# Mutating a nanobody against a Chitinophaga VOC domain protein

The target is a VOC domain-containing protein from an unclassified Chitinophaga.

Target sequence, possibly one domain of the protein: MDTTVNLDHVGLSVGNLDKMEAWYKTCFNMREIQHLEIESMQVRTVLLQAPNGFKVELIELKNSTREQRFTDPLNAASVQGYGHMALIVIDLHTVFNELINNGALQVIPPSPAVKKGDTYAYVKDLEGNLIELIQNGRQL

Starting nanobody, numbered sequentially along the chain: QVQLQESGGGLVQPGGSLRLSCAASGSDPNFNSMGWYRQPPGKQREWVATILRSGNALYADSVKGRFAISRDNAKNTVYLQMNDLKPEDTAVYYCNALSEGPDSWGQGTQVTVSS

The predicted pose of the binder on its target:
Amino acid sequence: MDTTVNLDHVGLSVGNLDKMEAWYKTCFNMREIQHLEIESMQVRTVLLQAPNGFKVELIELKNSTREQRFTDPLNAASVQGYGHMALIVIDLHTVFNELINNGALQVIPPSPAVKKGDTYAYVKDLEGNLIELIQNGRQL
Amino acid sequence: QVQLQESGGGLVQPGGSLRLSCAASGSDPNFNSMGWYRQPPGKQREWVATILRSGNALYADSVKGRFAISRDNAKNTVYLQMNDLKPEDTAVYYCNALSEGPDSWGQGTQVTVSS
């Protein structure tokens, strides 16, 4: 039996859909590939896709609240569930600095990872959601 | 705590211009962006524009090409230049500062576009 699966997208609840769509498009060069509105449920969504194919679904539900546990990845884990999204980058210092300049909040600056040769960082997006950035180590 | 003070609202005819100002005072070590929202009569508050630390600006589609957001970092002041104003731009405009904790909001300034 073949049980191979591939990631399609990550869903993210946001407080302001239009603003967060603009931000994700700017920071990750994404484009809108779907927009849905379901008035009876007071929900709006957009599905965004980066040039490399990875997707984020932004979900705006009326009266949603921002999660305060995302001060760092360990505190995020204090409530069971998904804590962060992790992205592989080619140049961690460049991507990290560009995100900070575009309004992301620093959580952990570029640092050596436990896996020898890898480096990582954490930021929060414009609404405080955790994003991990990983640069894989030296390739011979 | 960040305190926000808006100014520059008023009555203007269609096609006119206004410049809103938002002065920020106080301190917040996680302060990273400022922007504008508006609440039209009988409607929910909607996002208008955001200026990022880089100086890059993000705009709602309804105001692109007509509004320009800018910031004077030395004065901790954000401006919204509103050109080619239309009756649908009538709203209370709120300044917003995004931080790690609860967002900071100003008191609002009324903009009315009417003949």

All structures and outcomes here come from computed predictions, not from measurements.

## CDR2 and the target's helices

The first variant carries R53D in the binder's CDR2, a mutation predicted to be very harmful to binding. R53 only grazes the target's I100 and N101, yet with aspartate in its place the nanobody cannot be placed reliably on the target. A long, positive side chain becomes a short, negative one, so charge or reach may matter, but such faint contacts do not explain so large a loss. The starting design remains the current lead.

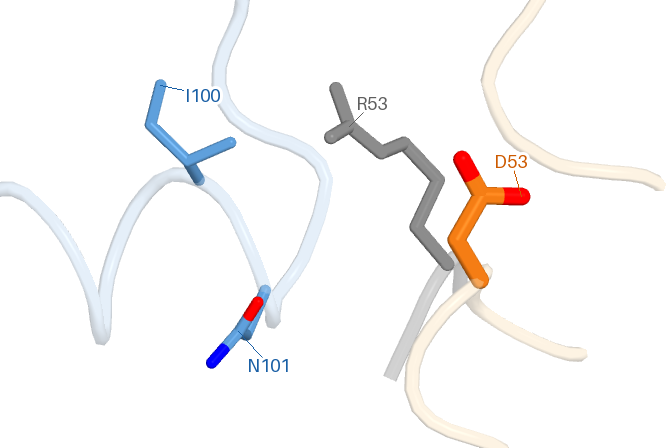
R53D beside the target's I100 and N101, with the old side chain in gray, the new one in orange and target residues in blue. In every panel, a dashed line is a polar contact in that particular model; some don't hold up in repeat predictions, and the text doesn't count them.

The next variant, L58Y in CDR2, is predicted to underperform the current lead by a wide margin. L58 rests against A22 and W23, a hydrophobic patch on a target helix, whereas the tyrosine variant has no dependable binding pose. Tyrosine is longer and more rigid than leucine and ends in a polar hydroxyl, so it plausibly does not fit the space over this helix. L58 stays.

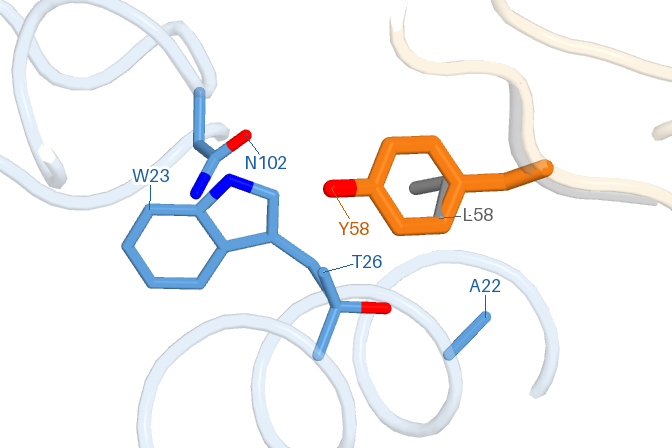
L58Y overlaid on the earlier design's pose, with the target's A22, W23, T26 and N102.

Taken alone, N56L in CDR2 is expected to make the nanobody bind far less tightly. N56 forms a hydrogen bond with the target's N102, and without it the modelled complex becomes uncertain. Leucine is close to asparagine in size, but its side chain can neither donate nor accept a hydrogen bond, which suggests that polarity matters here. The mutation is dropped.

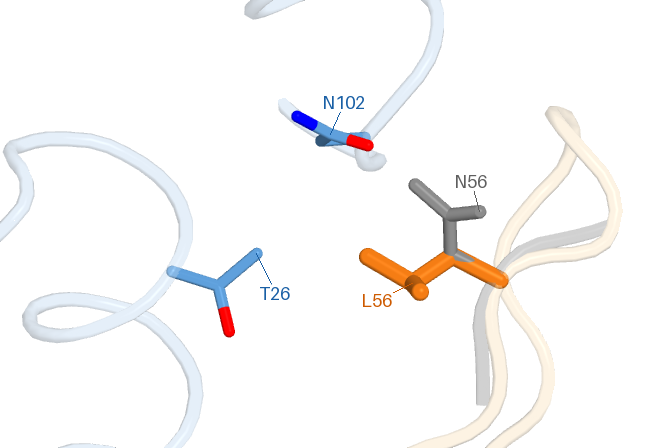
N56L with the target's T26 and N102.

## CDR1 and CDR3 around the target's L126 and R66

The prediction for S33I/D103N is that it weakens binding greatly. In the current lead, S33 in CDR1 brushes the target's loop residue L126, and D103 in CDR3 forms a salt bridge with the target's R66. The variant yields no trustworthy pose. Isoleucine might crowd the loop, and asparagine removes the charge that a salt bridge needs, but the two effects cannot be separated. Neither mutation is kept.

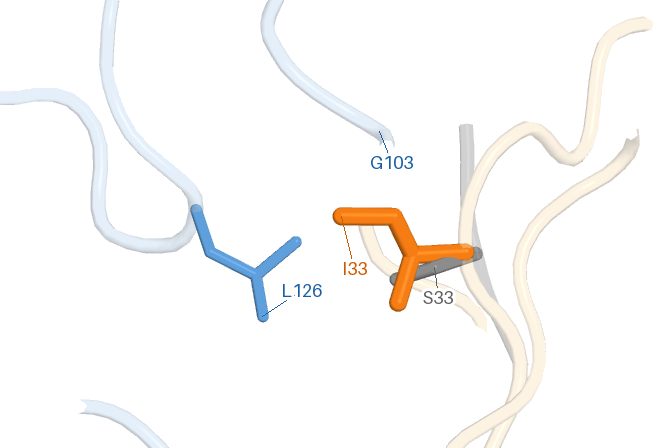
S33I superimposed on the earlier design's pose, with the target's G103 and L126.

If the binder acquires L98G in CDR3, the complex is predicted to be more stable. L98 lies against the target's L126, while glycine makes no lasting contact, and the salt bridge from the binder's D103 to the target's R66 disappears too. These losses do not explain a gain. One possibility is that removing a bulky hydrophobic side chain lets the neighboring loops settle more comfortably on the target. The L98G variant becomes the current lead.

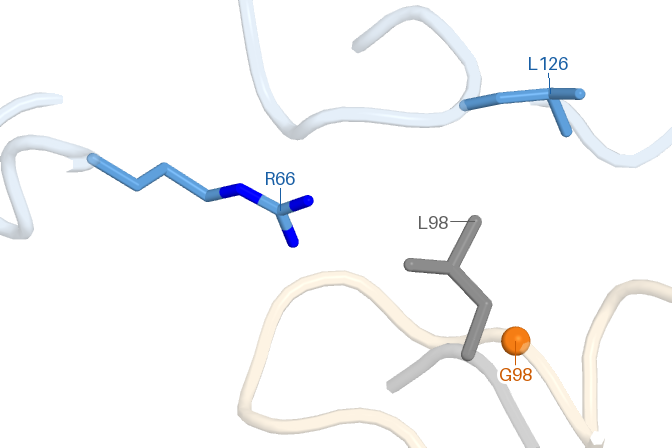
L98G with the target's R66 and L126.

## The helical patch and the contacts flanking it

For predicted binding, the CDR2 pair N56R/L58V is very harmful. In the current lead, N56 hydrogen-bonds to the target's N102, and L58 now covers the target's T26 as well as A22 and W23. With both replaced, no credible arrangement of the complex emerges. Arginine may be too long for a close polar contact, or valine too short to cover the helix, and either or both could be responsible. The pair is discarded.

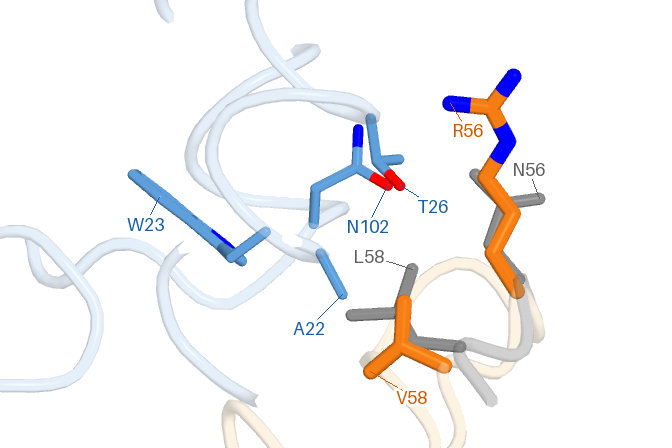
N56R/L58V with the target's A22, W23, T26 and N102.

G101L, in CDR3, underperforms the current lead in the predictions. G101 makes a backbone hydrogen bond to the target's R66, whereas L101 holds no persistent contact. The binder's L52 also loses its packing against the target's W23. Glycine can adopt backbone angles that are costly for other residues, so leucine may reshape the loop and shift the binder as a whole. G101 is retained.

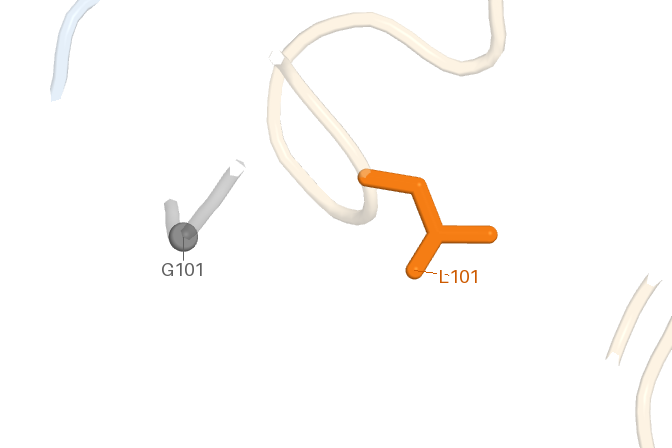
G101L, with the old binder overlaid on the new pose and no target residue near enough to draw.

On its own, N32S in CDR1 gives a variant expected to bind about as tightly as the current lead. Serine sits against the target's G103 and L105 just as asparagine does, so this contact does not appear to need the larger amide. The binder's Q44 gains packing against the target's K62, with no evident benefit. The current lead keeps N32.

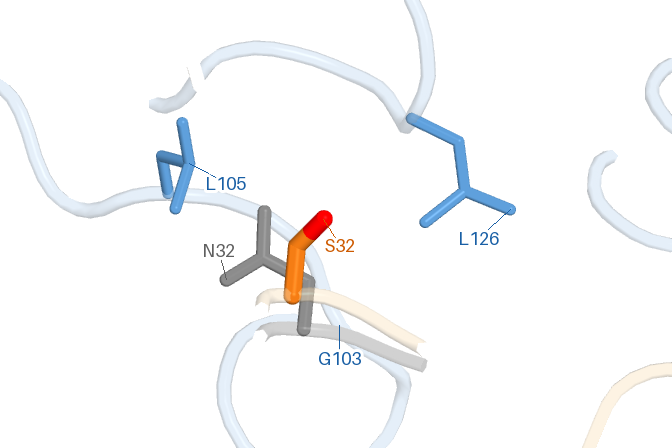
N32S with the target's G103, L105 and L126.

L58Y comes up again, now in the presence of G98, and the prediction is that it weakens binding severely. Leucine's packing on the target's A22, W23 and T26 gives way to a complex too uncertain to interpret. The same result in two backgrounds supports the inference that this site cannot accommodate tyrosine's ring. The current lead is unchanged.

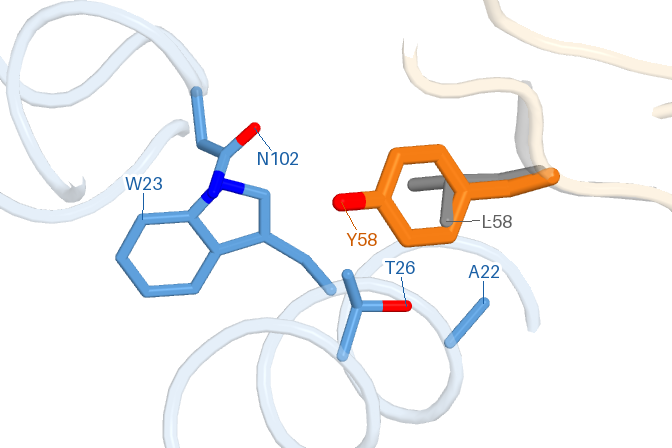
The L58Y variant laid over the earlier design's pose, beside the target's A22, W23, T26 and N102.

With N56T in CDR2, the modelled complex is about as stable as before. The hydrogen bond to the target's N102 is gone, and threonine only skims that residue and the target's T26. This refines the lesson of N56L: losing the bond is probably not enough to explain leucine's large penalty. A small, polar side chain may be what the position needs. With no gain from the change, N56 stays.

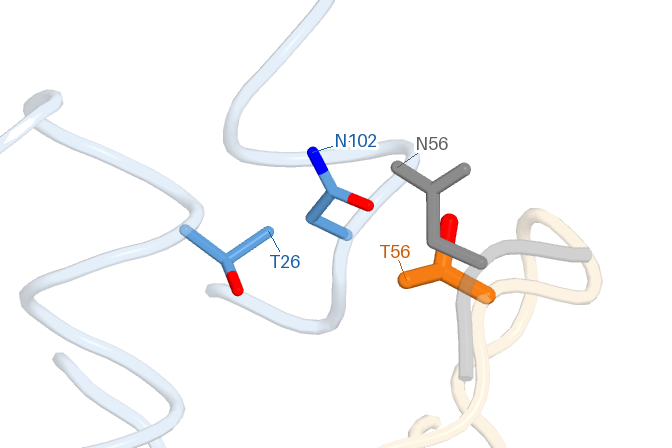
N56T with the target's T26 and N102.

## From the helical patch to the target's L105 and K124

L58I/E100N, which changes both CDR2 and CDR3, is predicted to benefit binding. I58 keeps the hydrophobic contact with the target's A22 and W23, though not with T26 in this model. E100 packs against the target's L105 and K124, forms a salt bridge with that lysine, and makes a backbone hydrogen bond to the target's R66. Of these, N100 retains only the L105 contact, and it adds a hydrogen bond to the backbone of the target's G128.

Isoleucine preserves leucine's size and greasy character, and an exposed salt bridge is often worth little because both charges interact well with water. That may be why the exchange is affordable, but neither mutation can be credited alone. Both join L98G in the current lead.

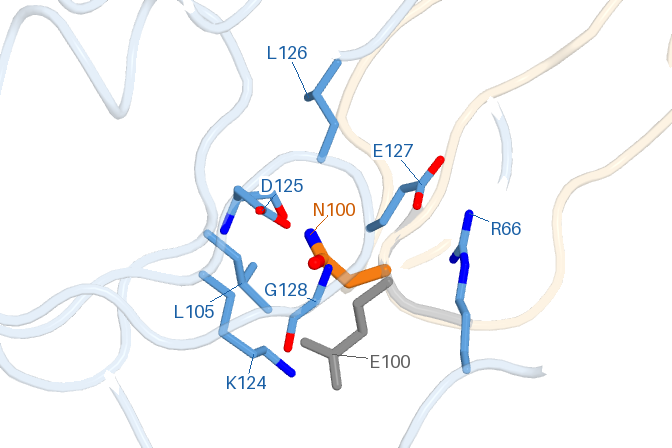
E100N with the target's R66, L105 and the stretch from K124 to G128.

Tried on this new background, G101L falls far short of the current lead in predicted binding. G101 still makes its backbone hydrogen bond to the target's R66, and with leucine there the nanobody finds no reliable placement. As in the earlier G101L variant, CDR3 seems to depend on glycine's flexibility or small size at this point. The mutation is set aside.

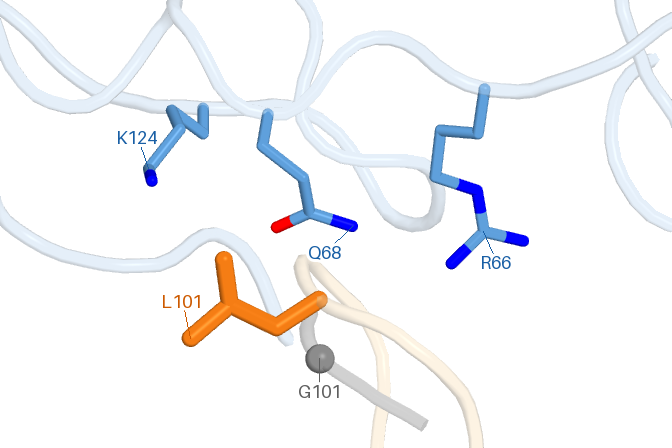
G101L with the target's R66, Q68 and K124.

## CDR2 at the target's N102, G103 and L126

Taken alone, L52F in CDR2 is expected to make the nanobody bind far more tightly than the current lead. L52 touches the target's W23 and N102. F52 gives up W23 and lies across the target's N102, G103 and L126, where the end of a helix meets two loops. Glycine leaves its backbone exposed, so the target's G103 may offer a good resting surface for a flat aromatic ring.

Other binder residues adjust as well. N32 trades its packing and hydrogen bond at the target's L126 for a hydrogen bond to the backbone of the target's G103. T50 gains packing against the target's K19, while S54 loses a backbone-to-backbone hydrogen bond with the target's N101. The gain may therefore reflect a small repositioning as well as the ring's own contacts. L52F is carried into the current lead.

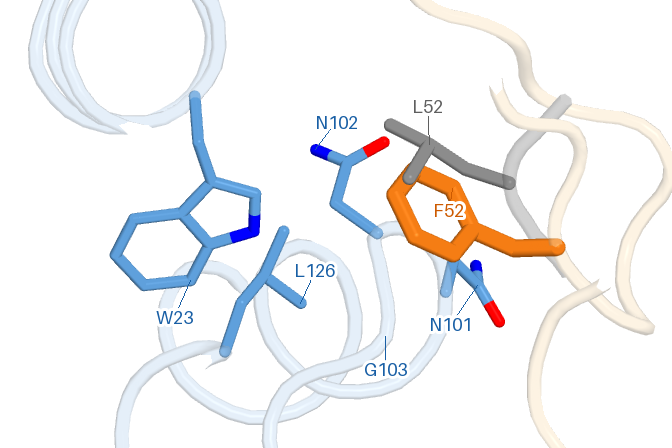
L52F with the target's W23, N101, N102, G103 and L126.

## CDR3 at the edge of the interface

The prediction for P102V in CDR3 is that it leaves binding essentially unchanged. Neither proline nor valine stays in contact with the target, and the loop apparently does not need proline's backbone constraint here. The current lead keeps P102.

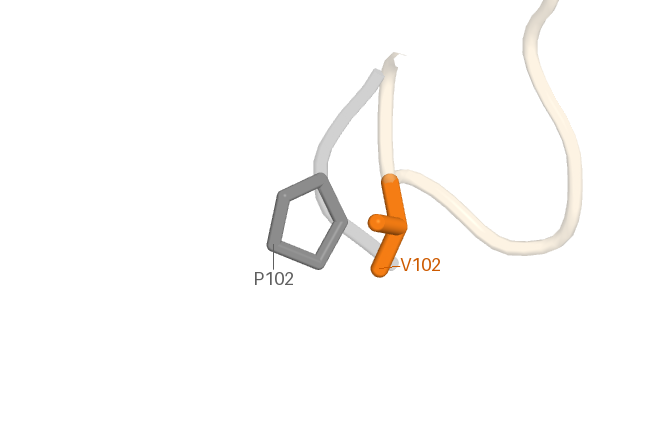
P102V, with no target residue close enough to show.

If the binder acquires G98D in CDR3, the complex is expected to be about as stable as before. Neither residue makes a sustained target contact. Elsewhere, the binder's D61 comes close to the target's like-charged E21, without a clear net cost. Since aspartate does about as well as glycine, the earlier gain at position 98 more likely comes from removing leucine than from anything special about glycine. G98 stays.

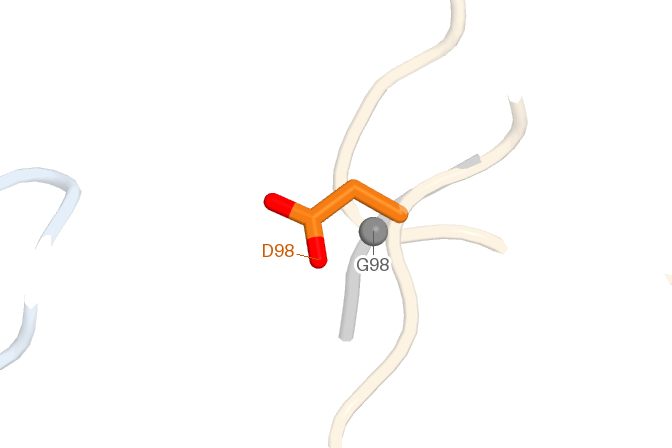
G98D, with no target residue within drawing range.

## The interface as a whole

The best design carries L52F/L58I/L98G/E100N. It is predicted to bind far better than the starting nanobody, and its interface is modelled with confidence.

Final sequence: QVQLQESGGGLVQPGGSLRLSCAASGSDPNFNSMGWYRQPPGKQREWVATIFRSGNAIYADSVKGRFAISRDNAKNTVYLQMNDLKPEDTAVYYCNAGSNGPDSWGQGTQVTVSS

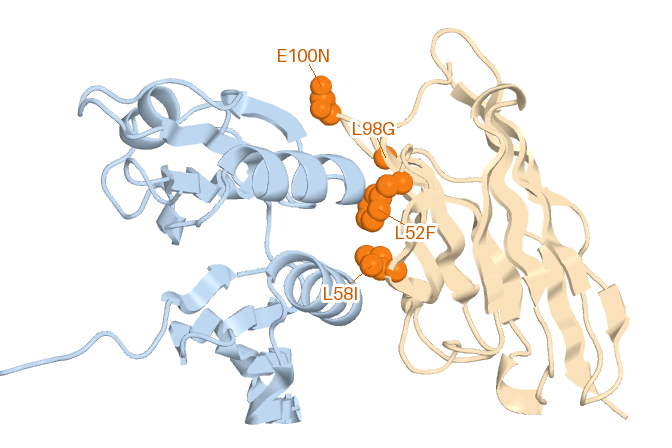
The whole final complex, with the target in pale blue, the binder in pale orange and the side chains that differ from the start as orange spheres.

The predictions favor a binder that covers two neighboring parts of this target. On the helix spanning the target's D18 to T26, the binder's framework residue W47 packs against D18, K19 and A22. The binder's Y37 hydrogen-bonds to that same lysine, and T50 packs against it, though no variant tests these three positions. Binder position 58 suits a medium-sized aliphatic residue, leucine or isoleucine, and in the final model I58 covers the target's A22, W23 and T26.

Around the target's N101 to L105 and L126, the clearest preference is for phenylalanine at binder position 52. Small polar residues surround it: the binder's N32 and S54 hydrogen-bond to the target's backbone at G103 and N101, and N56 bonds to the target's N102. Serine at 32 and threonine at 56 are tolerated in the background where they are tried. In CDR3, the predictions favor glycine at 101, glycine or aspartate over leucine at 98, and, at least alongside I58, asparagine at 100 against the target's L105.

The predictions argue against aspartate at binder position 53, leucine at 56 or 101, and tyrosine at 58. They also disfavor S33I/D103N and N56R/L58V, although those mutations can be judged only as pairs.